Side-chain swaps in a minibinder against flagellar assembly factor FliW

The target is FliW from Paenibacillus: MIQELDGKVIQLNGSLLGFGHLQEFSIHAVEGNRLFALLQSKEEEGVGFVVASPFSFFTSYTFEIAEEDKEAIDLLKPDDALILAIMTIKDPFNSSTMNLLAPIVVNIENMKGIQIVLPPKYEYQTRTSIAEGQLLKGGGVSC

The starting minibinder is: GNPTFPRKYRFESEVDIEEGEQLVQIFRKELELGQLVPLAVIGLTDSAYGVEDRSVVRVLDAYVTKRRENGRDVYYLVLDLQEVTEEELKSQ

Folding the sequences together gives this model.
């Protein structure tokens, strides 16, 4: 799914935390690459991120998207949602982290997206080591 | 920090070969197209707010290399990085 978005522009419209002045991000992916993409600001060429599907690394990852967040991106069906998480690359690579607390939800029908902060009940963290994901069971997004 | 000249440095990370090669692919595609590959985020902050606590970098090159260590093959992701100065950031 992520590779199908190569070259598309995601409208985050100021929802990216710490980067509220940035509206549009292009996603750069490679056919056959199921793991990673680049998310690059269209307004500030010095701002970009490595992103991945958190479900590829954490099979038990799951959450419900709040109604106001669904409304903000006109999300009508759960199958229209793509979930991206920002990564921090570390040495060794399996100590790299994902921000599971604040995923980016993209509506692939209209390319509107929003970074959301998940409720504390999920107990997700901003720097979750991908090595921890090898022990987790299945997960998904509930709408 | 010190604004005299942008620093270049090499980041290395021991990887599983499949993950390392897939990560290299996303950088290499952009580099071979002659595009700028900035990262705000080697070591993006642990903040839910996405605010980084380290320098913005530009990826100049990316590859996986194999090394023989303790009788076995070990794979490394290598990123050649350039620090992006505050002056360059302000000019955007």
């Amino acid at each position: 799914m992520i590779q199908e978005l190569d070259g598309k522009v995601i409208q985050l419209n100021g929802s990216l935390l710490g980067f509220g002045h940035l509206q549009e991000f292009s996603i750069h992916a490679v056919e056959g690459n199921r793991l990673f993409a680049l998310l690059q600001s269209k307004e500030e060429e010095g701002v970009g991120f490595v992103v991945a599907s958190p479900f590829s690394f954490f099979t038990s990852y799951t959450f419900e998207i709040a109604e106001e967040d669904k409304e903000a991106i006109d999300l009508l069906k759960p199958d229209d949602a793509l979930i991206l998480a920002i990564m921090t690359i570390k040495d060794p690579f399996n100590s790299s982290t994902m921000n599971l607390l604040a995923p980016i939800v993209v509506n692939i029908e209209n390319m509107k997206g929003i970074q959301i902060v998940l409720p504390p009940k999920y107990e997700y963290q901003t720097r979750t080591s991908i090595a921890e994901g090898q022990l987790l069971k299945g997960g998904g997004v509930s709408c | 920090g010190n604004p005299t000249f942008p620093r270049k440095y090499r980041f290395e990370s021991e990887v599983d070969i499949e993950e390392g090669e897939q990560l290299v692919q996303i950088f290499r595609k952009e580099l071979e197209l002659g595009q700028l590959v900035p990262l705000a985020v080697i070591g993006l902050t642990d903040s839910a707010y996405g605010v980084e606590d380290r320098s913005v970098v530009r990826v100049l090159d990316a590859y996986v290399t194999k090394r023989r260590e303790n009788g076995r093959d070990v794979y490394y992701l290598v990123l050649d990085l350039q620090e992006v100065t505050e002056e360059e950031l302000k000019s955007q």

Every structure and binding outcome here comes from computation rather than experiment.

Under Glu19Arg, predicted affinity for the target falls sharply. Glu19, in the binder's first helix, rests against target Phe93, and with arginine there the complex cannot be modelled reliably. The longer, positive side chain may suit this aromatic neighborhood poorly. The starting sequence remains the working design.

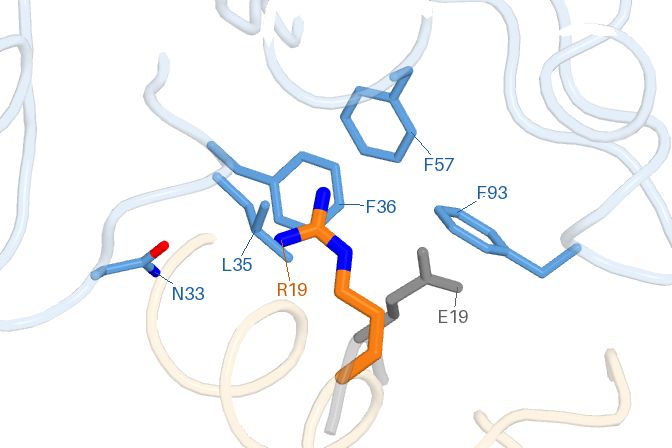
Glu19Arg is laid onto the earlier pose, with the old side chain gray, the new one orange, and target residues including Phe36 and Phe93 blue. Only one of the repeated predictions is pictured each time, with dashes for its possible hydrogen bonds; some don't hold up in repeat predictions, and the text doesn't count them.

When Ser13Lys, Val15Leu and Gln25His enter the working design, predicted binding declines steeply. In the binder's first strand, Ser13 hydrogen-bonds to the backbone of target Lys90 and Phe93. Loop residue Val15 touches that same phenylalanine, and helix residue Gln25 hydrogen-bonds to target Asn33. The candidate has no dependable pose to show which swap does the harm, and it is dropped.

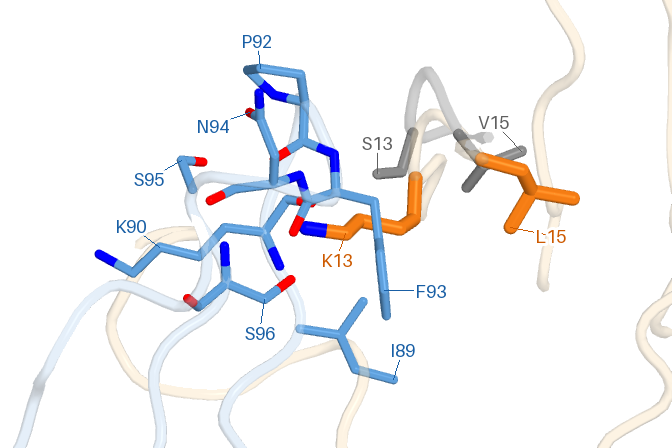
Ser13Lys and Val15Leu are overlaid on the earlier pose near target Lys90, Pro92 and Phe93.

The modelled grip of the Gln22Trp and Gln92Lys candidate loosens. The binder's helical Gln22 lies against target Asn33, Leu35 and Phe36 and hydrogen-bonds to the Arg34 backbone, while its terminal Gln92 bonds to the backbone of target Glu45. Tryptophan may be too bulky here, though no trustworthy structure supports that guess. Neither swap is kept.

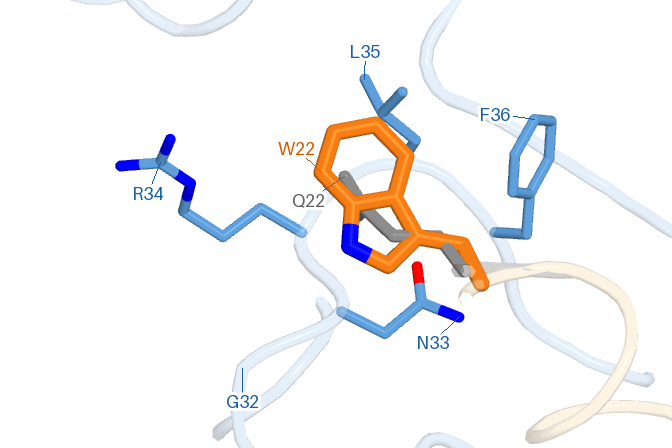
Gln22Trp appears beside the target loop from Gly32 to Phe36.

For Gln22Asp with Ala48Asp, the predicted effect on binding is unfavorable. Binder loop residue Ala48 only grazes target Asn99, Leu101 and Thr126. A short, charged aspartate at 22 could be a poor partner for target Leu35 and Phe36, but the candidate's placement is uncertain. Both swaps are discarded.

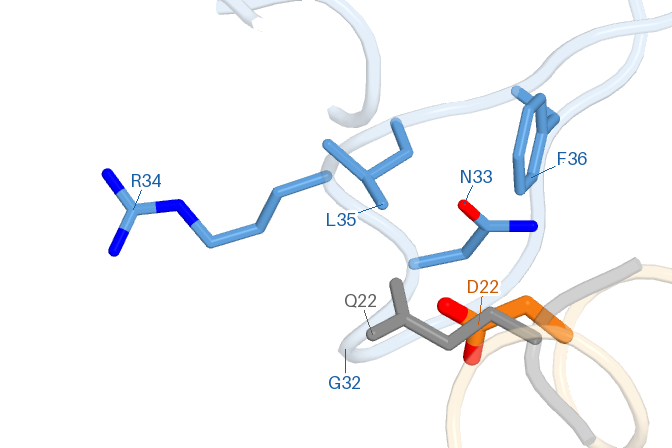
Gln22Asp is shown with target Asn33, Arg34, Leu35 and Phe36.

The Gln22Leu, Thr45Arg and Tyr49Trp candidate is expected to bind about as well as the working design. Leu22 keeps glutamine's contacts except the bond to target Arg34. In the binder's loop, Arg45 loses a backbone bond to target Arg127, and Trp49 trades target Leu17 for Leu101, Val117 and Thr126. Gains and losses may cancel as the pose shifts, and nothing is carried forward.

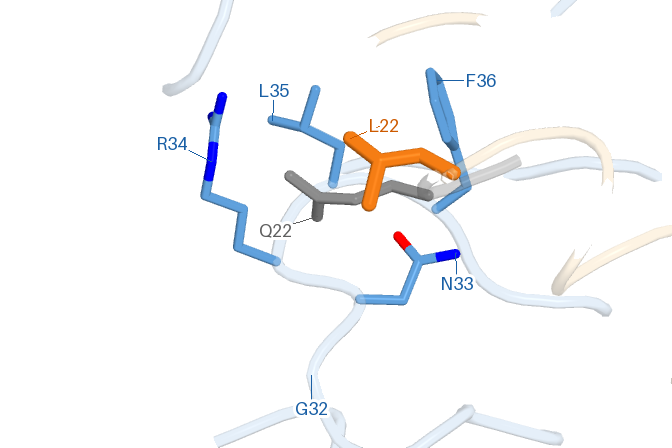
Gln22Leu is drawn alongside target residues Gly32 through Phe36.

Under Val57Ala, computed affinity holds roughly steady. Neither side chain makes lasting contact with the target from this binder loop position, which probably explains the indifference despite some rearranged contacts elsewhere. Valine stays.

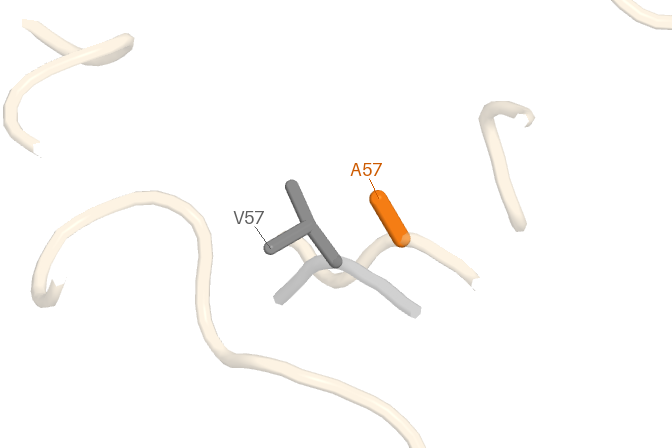
Val57Ala is shown with no target residue near enough to draw.

When Phe11His and Lys29Ser are introduced, predicted binding declines greatly. The binder's first strand sets Phe11 against target Ile89 and Lys90, while its helical Lys29 forms a salt bridge with target Asp6 and touches Ala29 and Val30. Histidine is more polar than phenylalanine, and serine lacks lysine's reach and charge, so either could matter. No reliable pose emerges, and both are rejected.

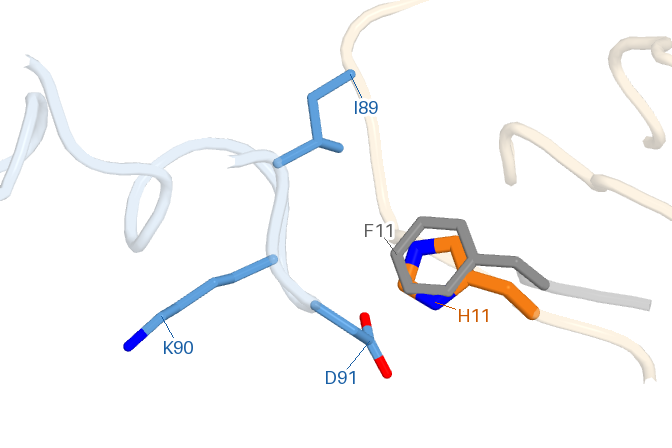
Phe11His appears with target Ile89, Lys90 and Asp91.

The predicted grip of the Gln22Met candidate tightens. Methionine gives up the hydrogen bond to target Arg34 but keeps the backbone bond to Asn33 and lies along the target loop from Asn33 to Phe36. A flexible, nonpolar chain plausibly fits Leu35 and Phe36 in that loop better than an amide does. The pose also shifts, and binder Val41 gains a backbone hydrogen bond with target Ile89 as binder Ala40 loses one with target Gly48. Met22 joins the working design.

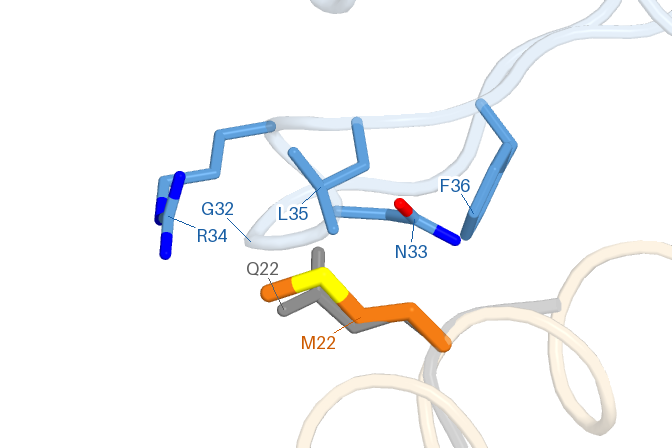
Gln22Met is pictured with target Asn33, Arg34, Leu35 and Phe36.

For Glu14Lys, Gln35Ala and Leu77Phe together, the computed effect on binding is favorable. Binder strand position 14 keeps its backbone bonds to target Asp91 and Phe93 and its contact with Pro92, despite the charge reversal. Loop residue Ala35 only brushes target Gln40, where glutamine rested, and position 77 in the third strand has no stable target contact either way. The pose shifts, but these contacts do not explain the gain. All three swaps are adopted.

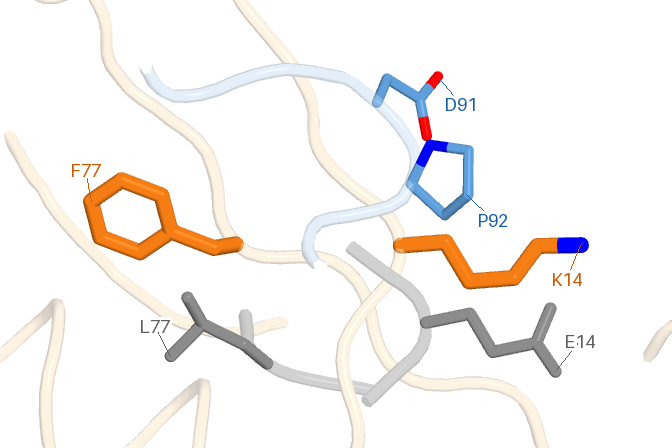
Glu14Lys and Leu77Phe are shown with target Asp91 and Pro92.

The Phe27Val and Tyr49Gln candidate is expected to bind far more weakly than the working design. The binder's helical Phe27 now touches target Val50, whereas its loop residue Tyr49 has no persistent partner. Shrinking the phenylalanine may remove useful packing, but without a credible pose the cause stays open. Neither swap is retained.

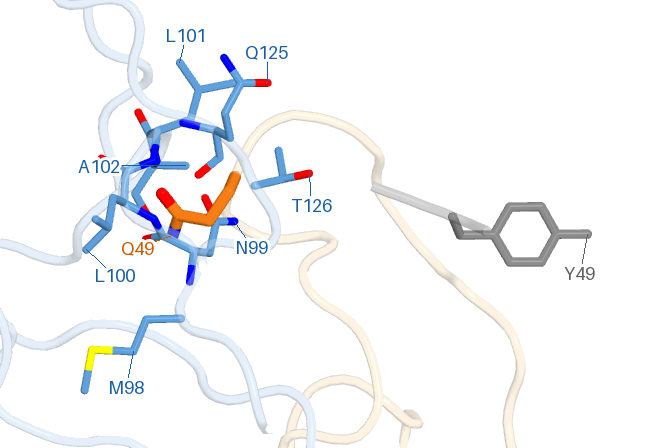
Tyr49Gln is laid onto the earlier pose near target Asn99, Leu101 and Thr126.

Under Glu30Asp and Val56Leu, predicted affinity drops a long way. Glu30 in the binder's helix reaches target His28, while the shorter aspartate merely skims Leu38 and Gln40. Binder loop position 56 switches from target Phe19 to Val47. Lost reach at 30 may contribute, though the two effects cannot be separated. The working design is unchanged.

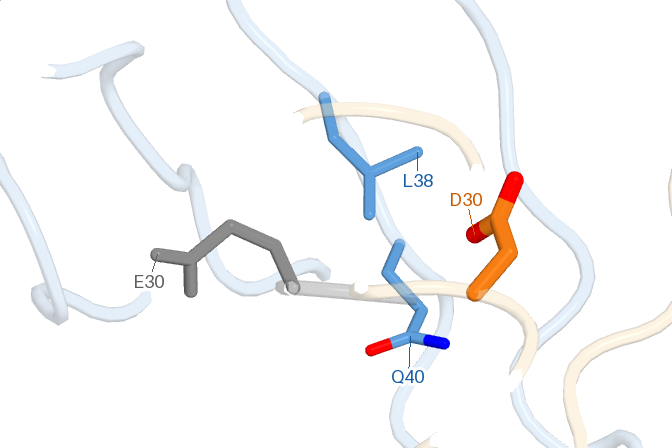
Glu30Asp appears near target Leu38 and Gln40, with the old binder laid onto the new pose.

When Glu19Ile and Glu30Trp are introduced, modelled binding improves. In a shifted pose, Ile19 keeps the contact with target Phe93, now offering the ring a nonpolar partner. Position 30 leaves target His28, and tryptophan spreads across Leu38, Gly48, Phe49 and Val50 while hydrogen-bonding to Gln40. Both helix swaps plausibly help by covering hydrophobic surface, though neither is tested alone. Both are kept.

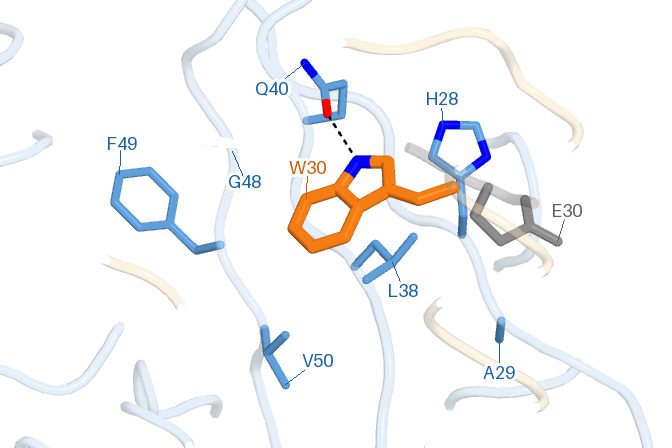
Glu30Trp is drawn among target His28, Leu38, Gln40, Phe49 and Val50.

With Ile26Met, Pro38Gln and Ile42His, the predicted grip loosens markedly. Helix position 26 retains target Phe36, Ala37 and Leu38 and adds Val50. In the binder's loop, Gln38 loses proline's close fit against target Gly48, while His42 engages target Phe49, Ile86 and Thr88 from a previously marginal position. Hydrogen bonds from binder Gln25 to target Asn33 and from binder Trp30 to target Gln40 disappear, perhaps outweighing the additions. The candidate is set aside.

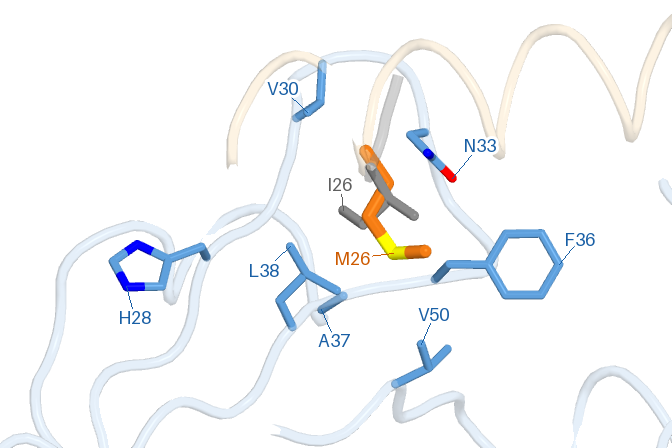
Ile26Met is shown with target residues including Phe36, Ala37, Leu38 and Val50.

For Glu12Ser with Leu23Tyr, the predicted effect on binding is strongly unfavorable. Binder strand residue Glu12 hardly reaches target Asp91, but helical Leu23 nestles among target Phe36, Ile89 and Phe93. Tyrosine's larger ring and hydroxyl may not fit that nonpolar cluster, although no convincing pose is available to check. Both swaps are dropped.

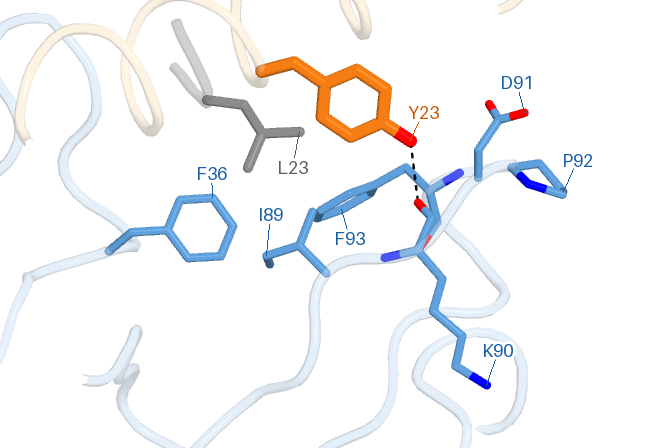
Leu23Tyr appears with target Phe36 and the stretch from Ile89 to Phe93.

The Ser13His and Met22Asp candidate is expected to bind more weakly than the working design. His13 touches target Ile89, Lys90 and Asp91 but lacks serine's hydrogen bonds, and Asp22 loses methionine's contact with target Leu35. This fits a preference for nonpolar reach at 22, though aspartate again arrives with another swap. Neither is adopted.

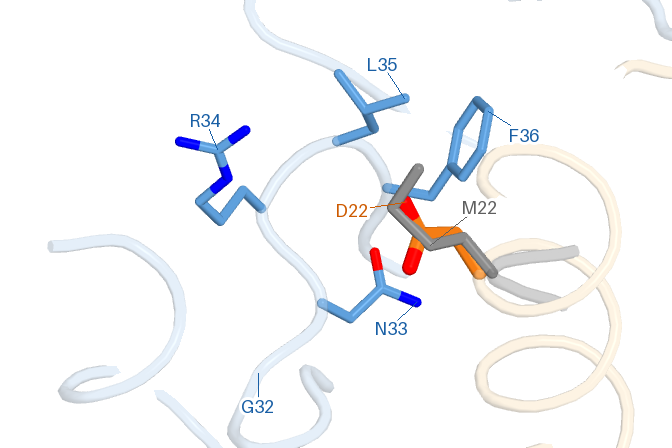
Met22Asp is pictured beside target residues Gly32 through Phe36.

Under Ser13Ile and Phe77Leu, predicted affinity goes up. Ile13 gives up serine's hydrogen bonds to lie against target Asp91 and Phe93, and binder Ile19 gains contact with target Phe36. Position 77 returns to leucine, still without a lasting target contact. Nonpolar packing around target Phe93 is a plausible cause, though the reversion could act indirectly. Both swaps are carried forward.

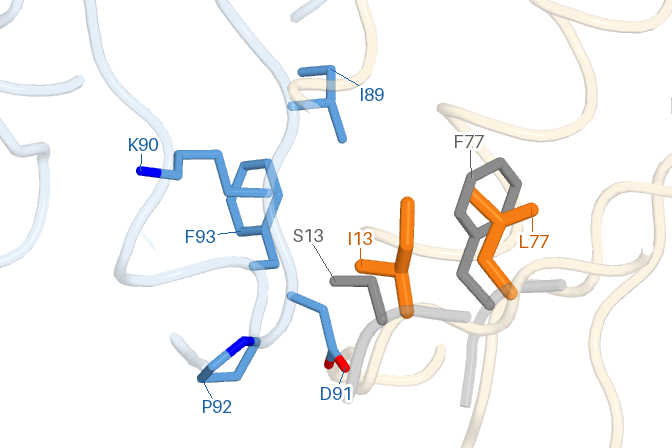
Ser13Ile and Phe77Leu are shown with target residues Ile89 through Phe93.

The best design overall carries Ser13Ile, Glu14Lys, Glu19Ile, Gln22Met, Glu30Trp and Gln35Ala. Its interface is modelled with confidence, and it is predicted to bind far better than the starting minibinder.

Its sequence is: GNPTFPRKYRFEIKVDIEIGEMLVQIFRKWLELGALVPLAVIGLTDSAYGVEDRSVVRVLDAYVTKRRENGRDVYYLVLDLQEVTEEELKSQ

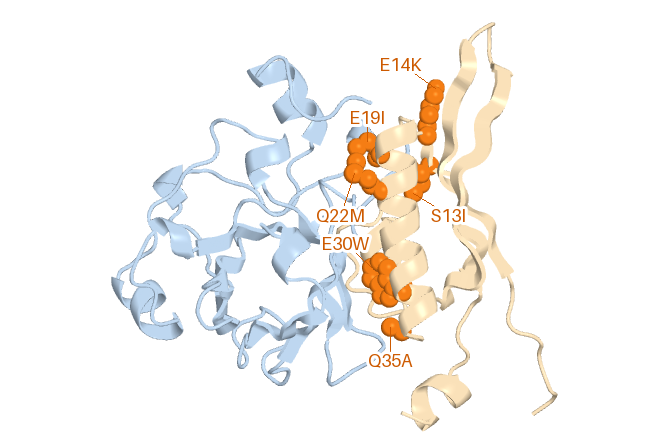
The final complex shows the target in pale blue, the binder in pale orange, and side chains that differ from the start as orange spheres.

The predictions favor a binder that covers FliW's hydrophobic patches with well-fitted nonpolar side chains. Around target Phe36, Ile89 and Phe93, that means isoleucine at binder positions 13 and 19 and leucine at 23. Methionine suits position 22, along target Asn33 to Phe36, and is the only improvement shown by a lone swap. At 30, tryptophan spans target Leu38, Phe49 and Val50 and bonds to Gln40. Polar anchors accompany this packing: binder Gln25 bonds to target Asn33, and the binder backbone at 14, 36 and 41 pairs with target Phe93, Glu45 and Ile89, respectively.

The predictions disfavor arginine at binder position 19. Less certainly, because these swaps come in combinations, they also argue against lysine or histidine at 13, aspartate or tryptophan at 22, tyrosine at 23, aspartate at 30, and extra contacts that cost the hydrogen bonds to target Asn33 and Gln40.